Q: The target is the regulatory protein MerR from Actinomycetes, possibly a single domain of it, and the binder is a nanobody. How does the starting design sit on it?

Target sequence: MSTADRRTPDRRTPDRHTAGRPTLIPGPLAAQEVGVAPATIRKWVQLGHLEPAGKAGRAQLFRLEDVFAAERATRRAR

Starting nanobody: QVQLQESGGGLVQPGGSLRLSCAASGFTFSKYWMYWVRQAPEKGLEWVSTISSSGGRIYYKESVKGRFTVSRDNAKNTLYLQMNSLKPEDAAQYYCATVDEDADYDSKLYRGQGTQVTVSS

Folding the sequences together gives this model.
Amino acid sequence: MSTADRRTPDRRTPDRHTAGRPTLIPGPLAAQEVGVAPATIRKWVQLGHLEPAGKAGRAQLFRLEDVFAAERATRRAR
Amino acid sequence: QVQLQESGGGLVQPGGSLRLSCAASGFTFSKYWMYWVRQAPEKGLEWVSTISSSGGRIYYKESVKGRFTVSRDNAKNTLYLQMNSLKPEDAAQYYCATVDEDADYDSKLYRGQGTQVTVSS
């Protein structure tokens, strides 16, 4: 039995340097960008489809890419 | 009470430049992230740019990246948007905005009355 483990890099992992820098926007503007009600953004966070990526004071900020991914992931369920 | 007053809009030809200003009062401007948003006729509000409270984090909508520059002067309570290489699709009412950072529930977007940018040949 080999003592080698899973330390070898997984070459199927997406290339991270093409993701670009995260763009941060607040919830009300995230809602406008994907055409949903502000309550839907809160619902996505509660259901785990969207995670906050930062804060401005107590206001949550989101990565714009994550907002679009959440919209795609929930499109059928709407 | 949050007060925001935009200025500097006008009529320019395609390829032209404008510099928008936003005078802020009624809150501690230097502690708030600020945003530029715009609205074309019969369209929803569109995010344009984000700038952090210190100015250390800056983001742009992809279609304006490289043409628009957001900045702030916290000593003057003023937000700016330098718009270069303007295109017809940039024509809109432009607003500076902030979010109620003291409430984590039902965050409200505050904006001024806006300033009109018109791009025509």

A: All structures and outcomes here are computed predictions, not laboratory measurements. Numbering runs sequentially along each chain, without an antibody scheme.

The nanobody's framework residues Val37, Leu45 and Trp47 cover the target helix bearing Leu29, Gln32 and Glu33. CDR2 lies along the target's Pro22 to Leu24 loop, while in CDR1, Trp33 rests on target Ala56 and Leu61, and Tyr35 on target Pro26 and Leu29. An acidic CDR3 meets the target's Arg42 and Arg58.

Q: What happens with Tyr59 to Phe and Ala103 to Ser in the nanobody?

A: Predicted affinity increases, and this candidate becomes the current lead. Phe59 in CDR2 lacks the hydroxyl but still lies against target Pro22, Thr23 and Leu24. Ser103 in CDR3 grazes target Arg58, as alanine does, and now Ala59 too. Binder Val99 also gains contact with target Pro28. Neither substitution can be credited alone.

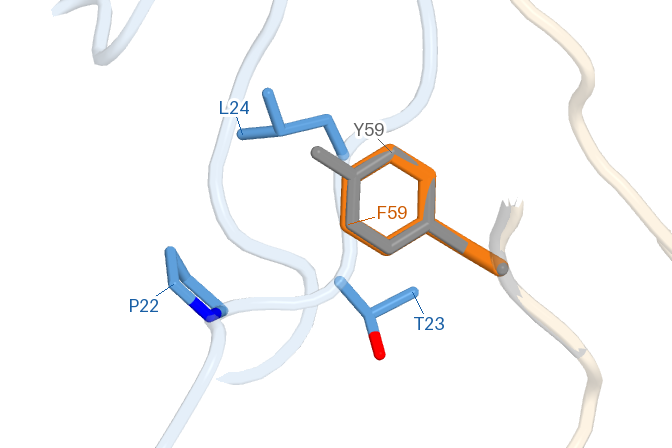
Tyr59 to Phe by target Pro22, Thr23 and Leu24, with the old binder laid onto the new pose, the old side chain gray, the new orange and the target's residues blue. The close-ups each come from a single predicted structure, whose polar contacts are dashed; the text counts only contacts that most of the models share.

Q: With those carried forward, what about Thr50 to Phe and Asp104 to Leu?

A: This candidate ranks far lower, and the model cannot place it reliably. In the lead, Thr50 hydrogen bonds to the backbone of target Leu24, and Asp104 lies against target Gln60. Phenylalanine's side chain cannot make that bond and needs more room, which may contribute.

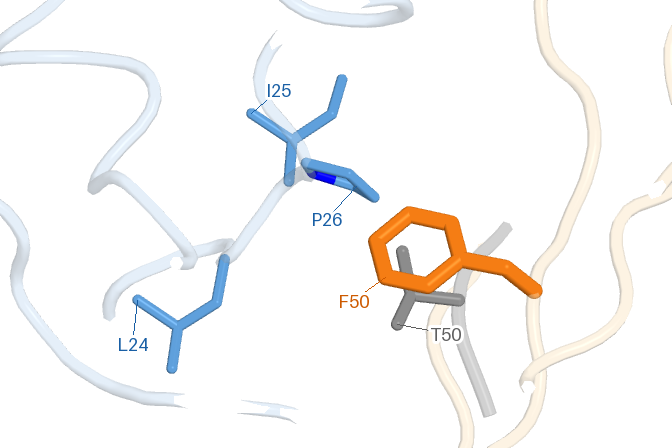
Thr50 to Phe, with target Leu24, Ile25 and Pro26.

Q: And Phe59 to Leu with Ser107 to Met?

A: The pair is expected to reduce affinity sharply, leaving the binding pose uncertain. Leucine replaces the flat ring lying along target Pro22 to Leu24, and methionine puts a long chain where a small serine meets target Pro28. Either could spoil the fit.

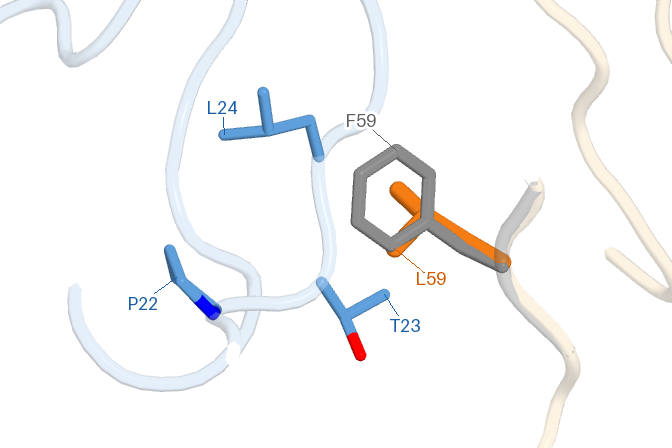
Phe59 to Leu, overlaid on the earlier pose, with target Pro22, Thr23 and Leu24.

Q: How does Ser103 to Phe fare alone?

A: It is far less likely to bind, by the model, and no dependable pose emerges. Serine only brushes target Arg58 and Ala59, so the contacts do not explain so large a drop.

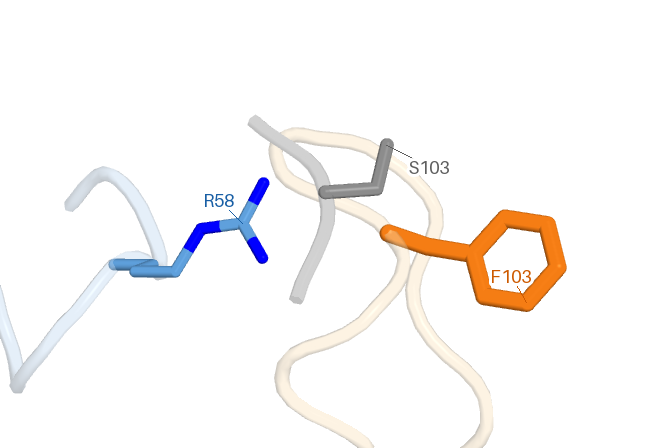
Ser103 to Phe, with target Arg58.

Q: What about Trp33 to Tyr with Phe59 back to Tyr?

A: Predicted affinity decreases greatly. Tyr33 keeps the tryptophan's partners, target Ala56 and Leu61, while Tyr59 meets target Pro22 and Thr23 but loses Leu24. A smaller ring at 33 may cover its hydrophobic patch less well, though this candidate cannot separate the two effects.

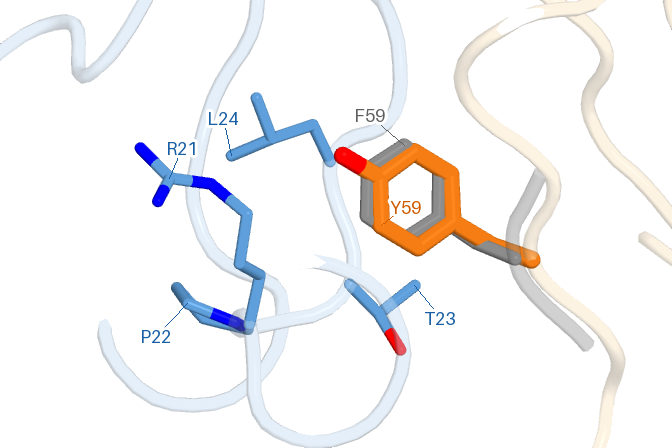
Phe59 to Tyr, with target Arg21, Pro22, Thr23 and Leu24.

Q: What comes of Tyr35 to Asn and Asp104 to Ile?

A: The candidate underperforms badly in silico, with no trustworthy placement. Tyr35 covers target Pro26 and Leu29, a nonpolar surface that a short, polar asparagine probably suits poorly. Isoleucine also replaces a charged side chain beside target Gln60, so the cause may be shared.

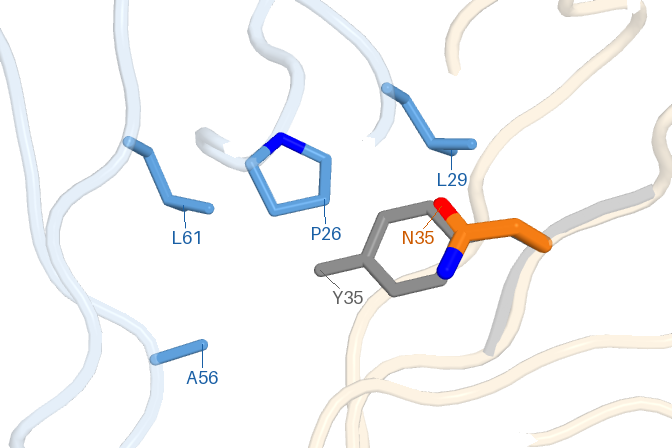
Tyr35 to Asn, overlaid on the earlier pose, with target Pro26, Leu29, Ala56 and Leu61.

Q: And Glu101 to Pro with Ser107 to Leu?

A: That ranks lower than the current lead. Pro101 keeps the backbone hydrogen bond with target Arg58 but gives up glutamate's contact with Ala56. Leu107 meets target Pro38 where serine meets Pro28, and binder Trp47 picks up target Leu29. The new contacts apparently do not make up for what is lost.

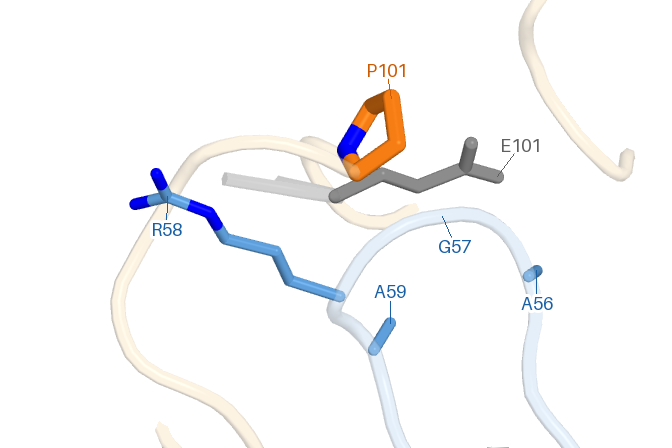
Glu101 to Pro, with target Ala56, Gly57, Arg58 and Ala59.

Q: What does Ser103 to Asp do?

A: It is expected to reduce affinity greatly, and the pose becomes unreliable. With serine just touching target Arg58 and Ala59, an acid might seem a natural partner for the arginine. It also adds charge to an already acidic binder loop, which might unsettle it, but the contacts give no clear explanation.

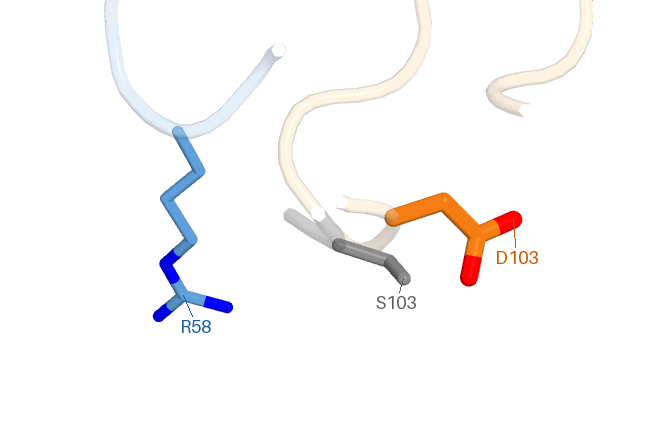
Ser103 to Asp, with target Arg58.

Q: How about Ser103 to Tyr with Ser107 to Pro?

A: This candidate outperforms the current lead in silico and replaces it. Tyr103 still only skims target Arg58 and Ala59, and Pro107 keeps the contact with target Pro28. The gains lie between them: binder Asp104 forms a backbone hydrogen bond with target Gln60, and binder Tyr105 settles against target Val45 and Gln60, although binder Val99 leaves Pro28.

Proline restricts the backbone and may hold CDR3 in a suitable shape. That could be why a ring at 103 is tolerated here when phenylalanine alone is not, but neither substitution is isolated.

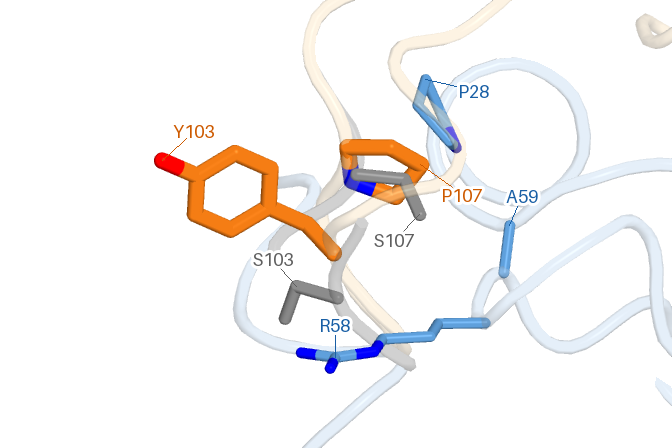
Ser107 to Pro and Ser103 to Tyr, with target Pro28, Arg58 and Ala59.

Q: From that lead, what does Tyr103 to Ile give?

A: Predicted affinity increases, so the current lead now carries Phe59, Ile103 and Pro107. Isoleucine has the same marginal contact with target Arg58 and Ala59, while binder Leu109 gains target Pro28. The benefit may be indirect, perhaps through a beta-branched side chain shaping the loop.

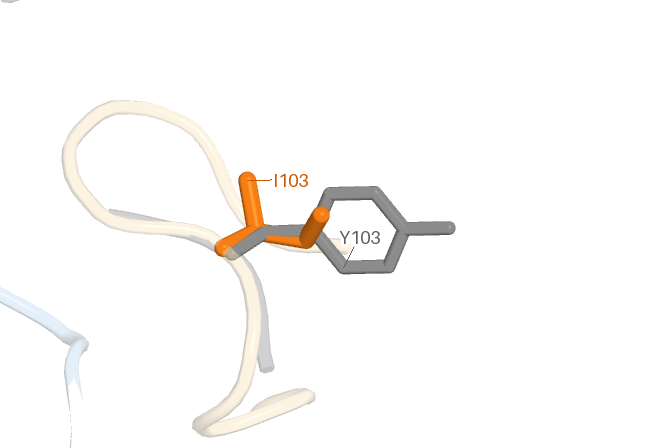
Tyr103 to Ile, with no target residue near enough to be drawn.

Q: What about Tyr105 to Lys and Pro107 to Met?

A: Binding becomes far less likely, by the model, which finds no convincing pose. Tyr105 lies against target Arg42, Val45 and Gln60, so lysine removes a broad ring and could bring positive charge near the arginine. Methionine removes proline's rigidity beside target Pro28. Both are plausible causes.

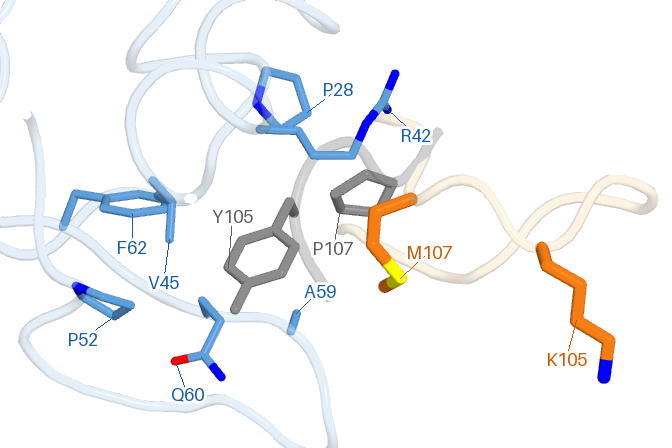
Tyr105 to Lys and Pro107 to Met, overlaid on the earlier pose, with target residues including Pro28, Arg42, Val45 and Gln60.

Q: And Glu101 to Tyr with Ile103 to Val?

A: The candidate ranks far lower and cannot be placed with confidence. In the lead, Glu101 touches target Ala56 and pairs its backbone with Arg58 and Ala59, an arrangement a bulky ring might disturb. Valine only trims a side chain that scarcely reaches the target, but position 103 is too sensitive to dismiss.

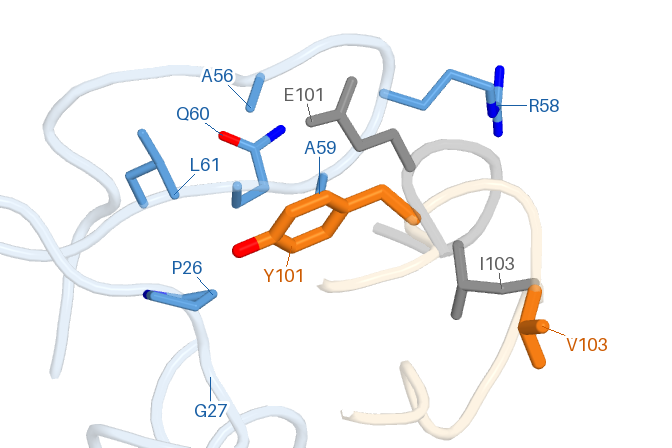
Glu101 to Tyr and Ile103 to Val, overlaid on the earlier pose, with target residues including Ala56, Arg58 and Ala59.

Q: What follows from Trp33 to Leu and Glu101 to Ile?

A: Predicted affinity falls steeply, and the pose is unresolved. Both original residues touch target Ala56, with Trp33 also covering Leu61 and Glu101 bonding to the target backbone. The replacements are hydrophobic, which suggests that nonpolar character alone is not enough for this patch.

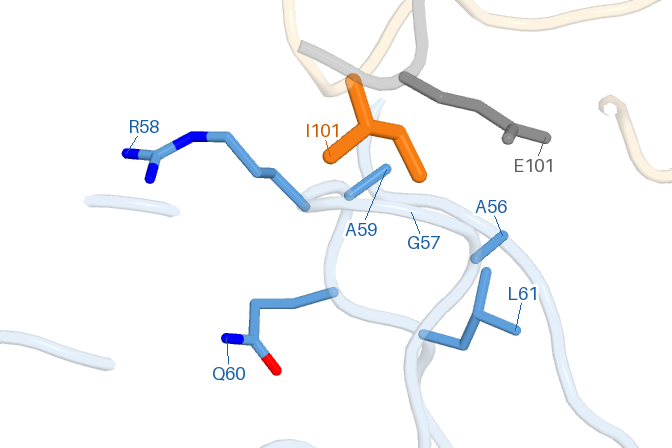
Glu101 to Ile, overlaid on the earlier pose, with target Ala56 through Leu61.

Q: How does Asp104 to Gln compare?

A: It underperforms the current lead in silico. Gln104 keeps the backbone bond with target Gln60 and adds packing there, and binder Lys61 gains a salt bridge with target Glu33, but binder Leu109 loses target Pro28. That loss, or the missing negative charge near target Arg58, may outweigh the additions.

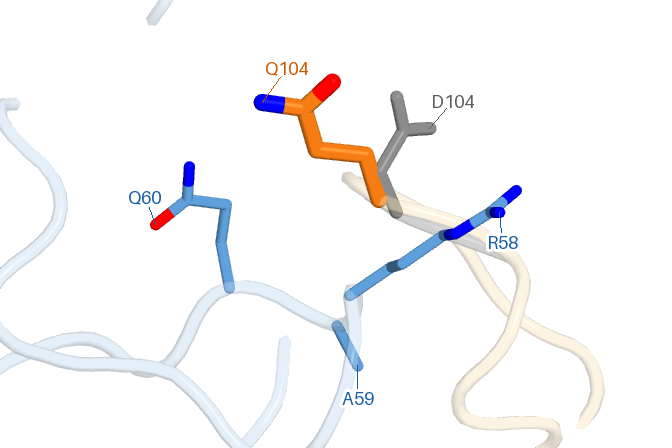
Asp104 to Gln, with target Arg58, Ala59 and Gln60.

Q: What about Asp102 to Gln with Asp106 to Arg?

A: These substitutions are expected to reduce affinity severely, with no credible pose remaining. Asp106 rests on target Pro38 and forms a salt bridge with Arg42, so arginine probably turns attraction into repulsion. Asp102 has a backbone hydrogen bond to target Arg58, and its replacement may contribute too.

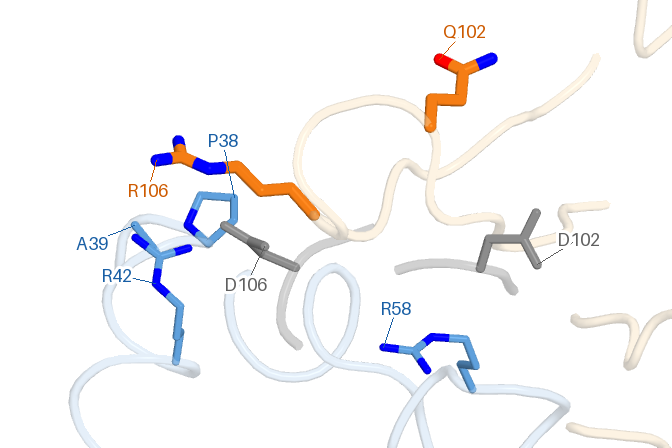
Asp106 to Arg and Asp102 to Gln, overlaid on the earlier pose, with target Pro38, Ala39, Arg42 and Arg58.

Q: And Phe59 to Tyr on its own?

A: Predicted affinity is essentially unchanged, and the lead keeps Phe59. Either ring lies along target Pro22, Thr23 and Leu24, so the hydroxyl seems unimportant. This points toward Trp33 to Tyr as the trouble in the earlier pairing, although CDR3 differs between the two cases.

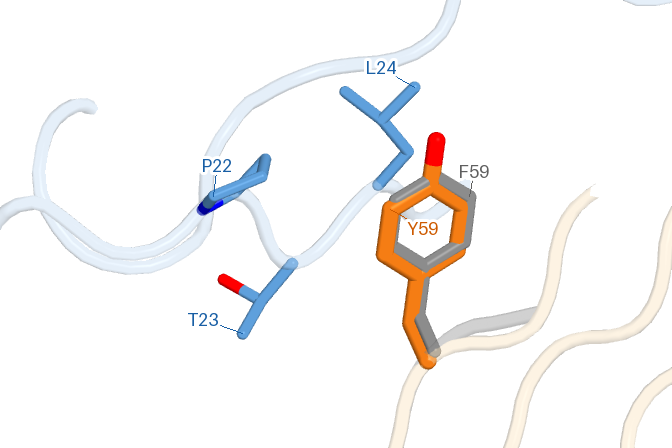
Phe59 to Tyr, with target Pro22, Thr23 and Leu24.

Q: What does Leu109 to Lys do?

A: It ranks far lower, and the model no longer settles on a pose. Leu109 sits against target Pro28 and Leu29, a nonpolar spot where burying lysine's charge would probably be costly.

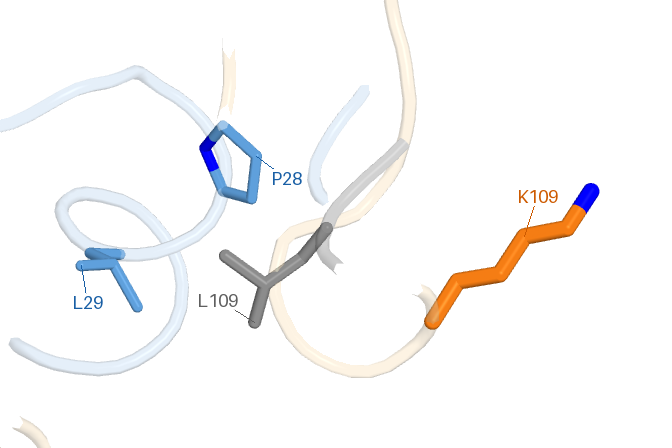
Leu109 to Lys, overlaid on the earlier pose, with target Pro28 and Leu29.

Q: Which design ranks highest overall?

A: The one carrying Tyr59 to Phe, Ala103 to Ile and Ser107 to Pro. It ranks far above the start and has a confidently predicted interface, although binder Lys65 sits near the like charge of target Arg21.

Its sequence: QVQLQESGGGLVQPGGSLRLSCAASGFTFSKYWMYWVRQAPEKGLEWVSTISSSGGRIFYKESVKGRFTVSRDNAKNTLYLQMNSLKPEDAAQYYCATVDEDIDYDPKLYRGQGTQVTVSS

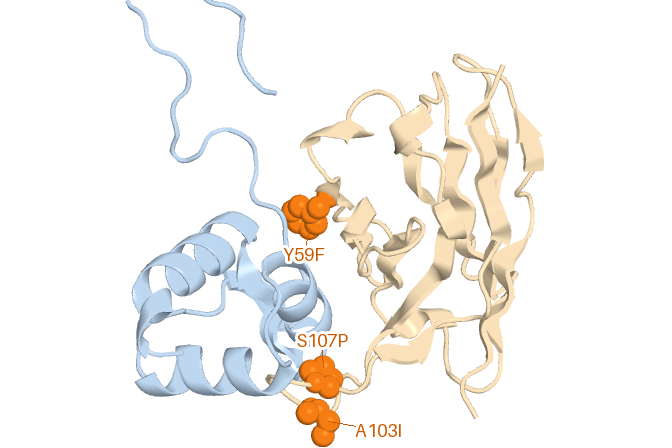
The whole final complex, with the target pale blue, the binder pale orange and side chains that differ from the start as orange spheres.

Q: So what does this target want from a binder?

A: The predictions favor aromatic and nonpolar cover for its hydrophobic patches: binder Trp33 on target Ala56 and Leu61, Tyr35 and Leu109 around target Pro26, Pro28 and Leu29, and either Phe or Tyr at 59 along the target's Pro22 loop. Small, polar Thr50 bonds to that loop's backbone.

In CDR3, they favor backbone bonds from Glu101, Asp102 and Asp104 to target Arg58 through Gln60, the Tyr105 ring against target Val45, and an acid at 106 facing target Arg42. Ile103 and Pro107 may help by shaping the loop.

They disfavor lysine at 109, glutamine at 104, and phenylalanine or aspartate at 103, at least alongside Ser107. Less certainly, since the substitutions come in pairs, they argue against shrinking or removing the interface rings, adding bulk at 50, replacing Glu101, placing long side chains at 107 or reversing the charge at 106.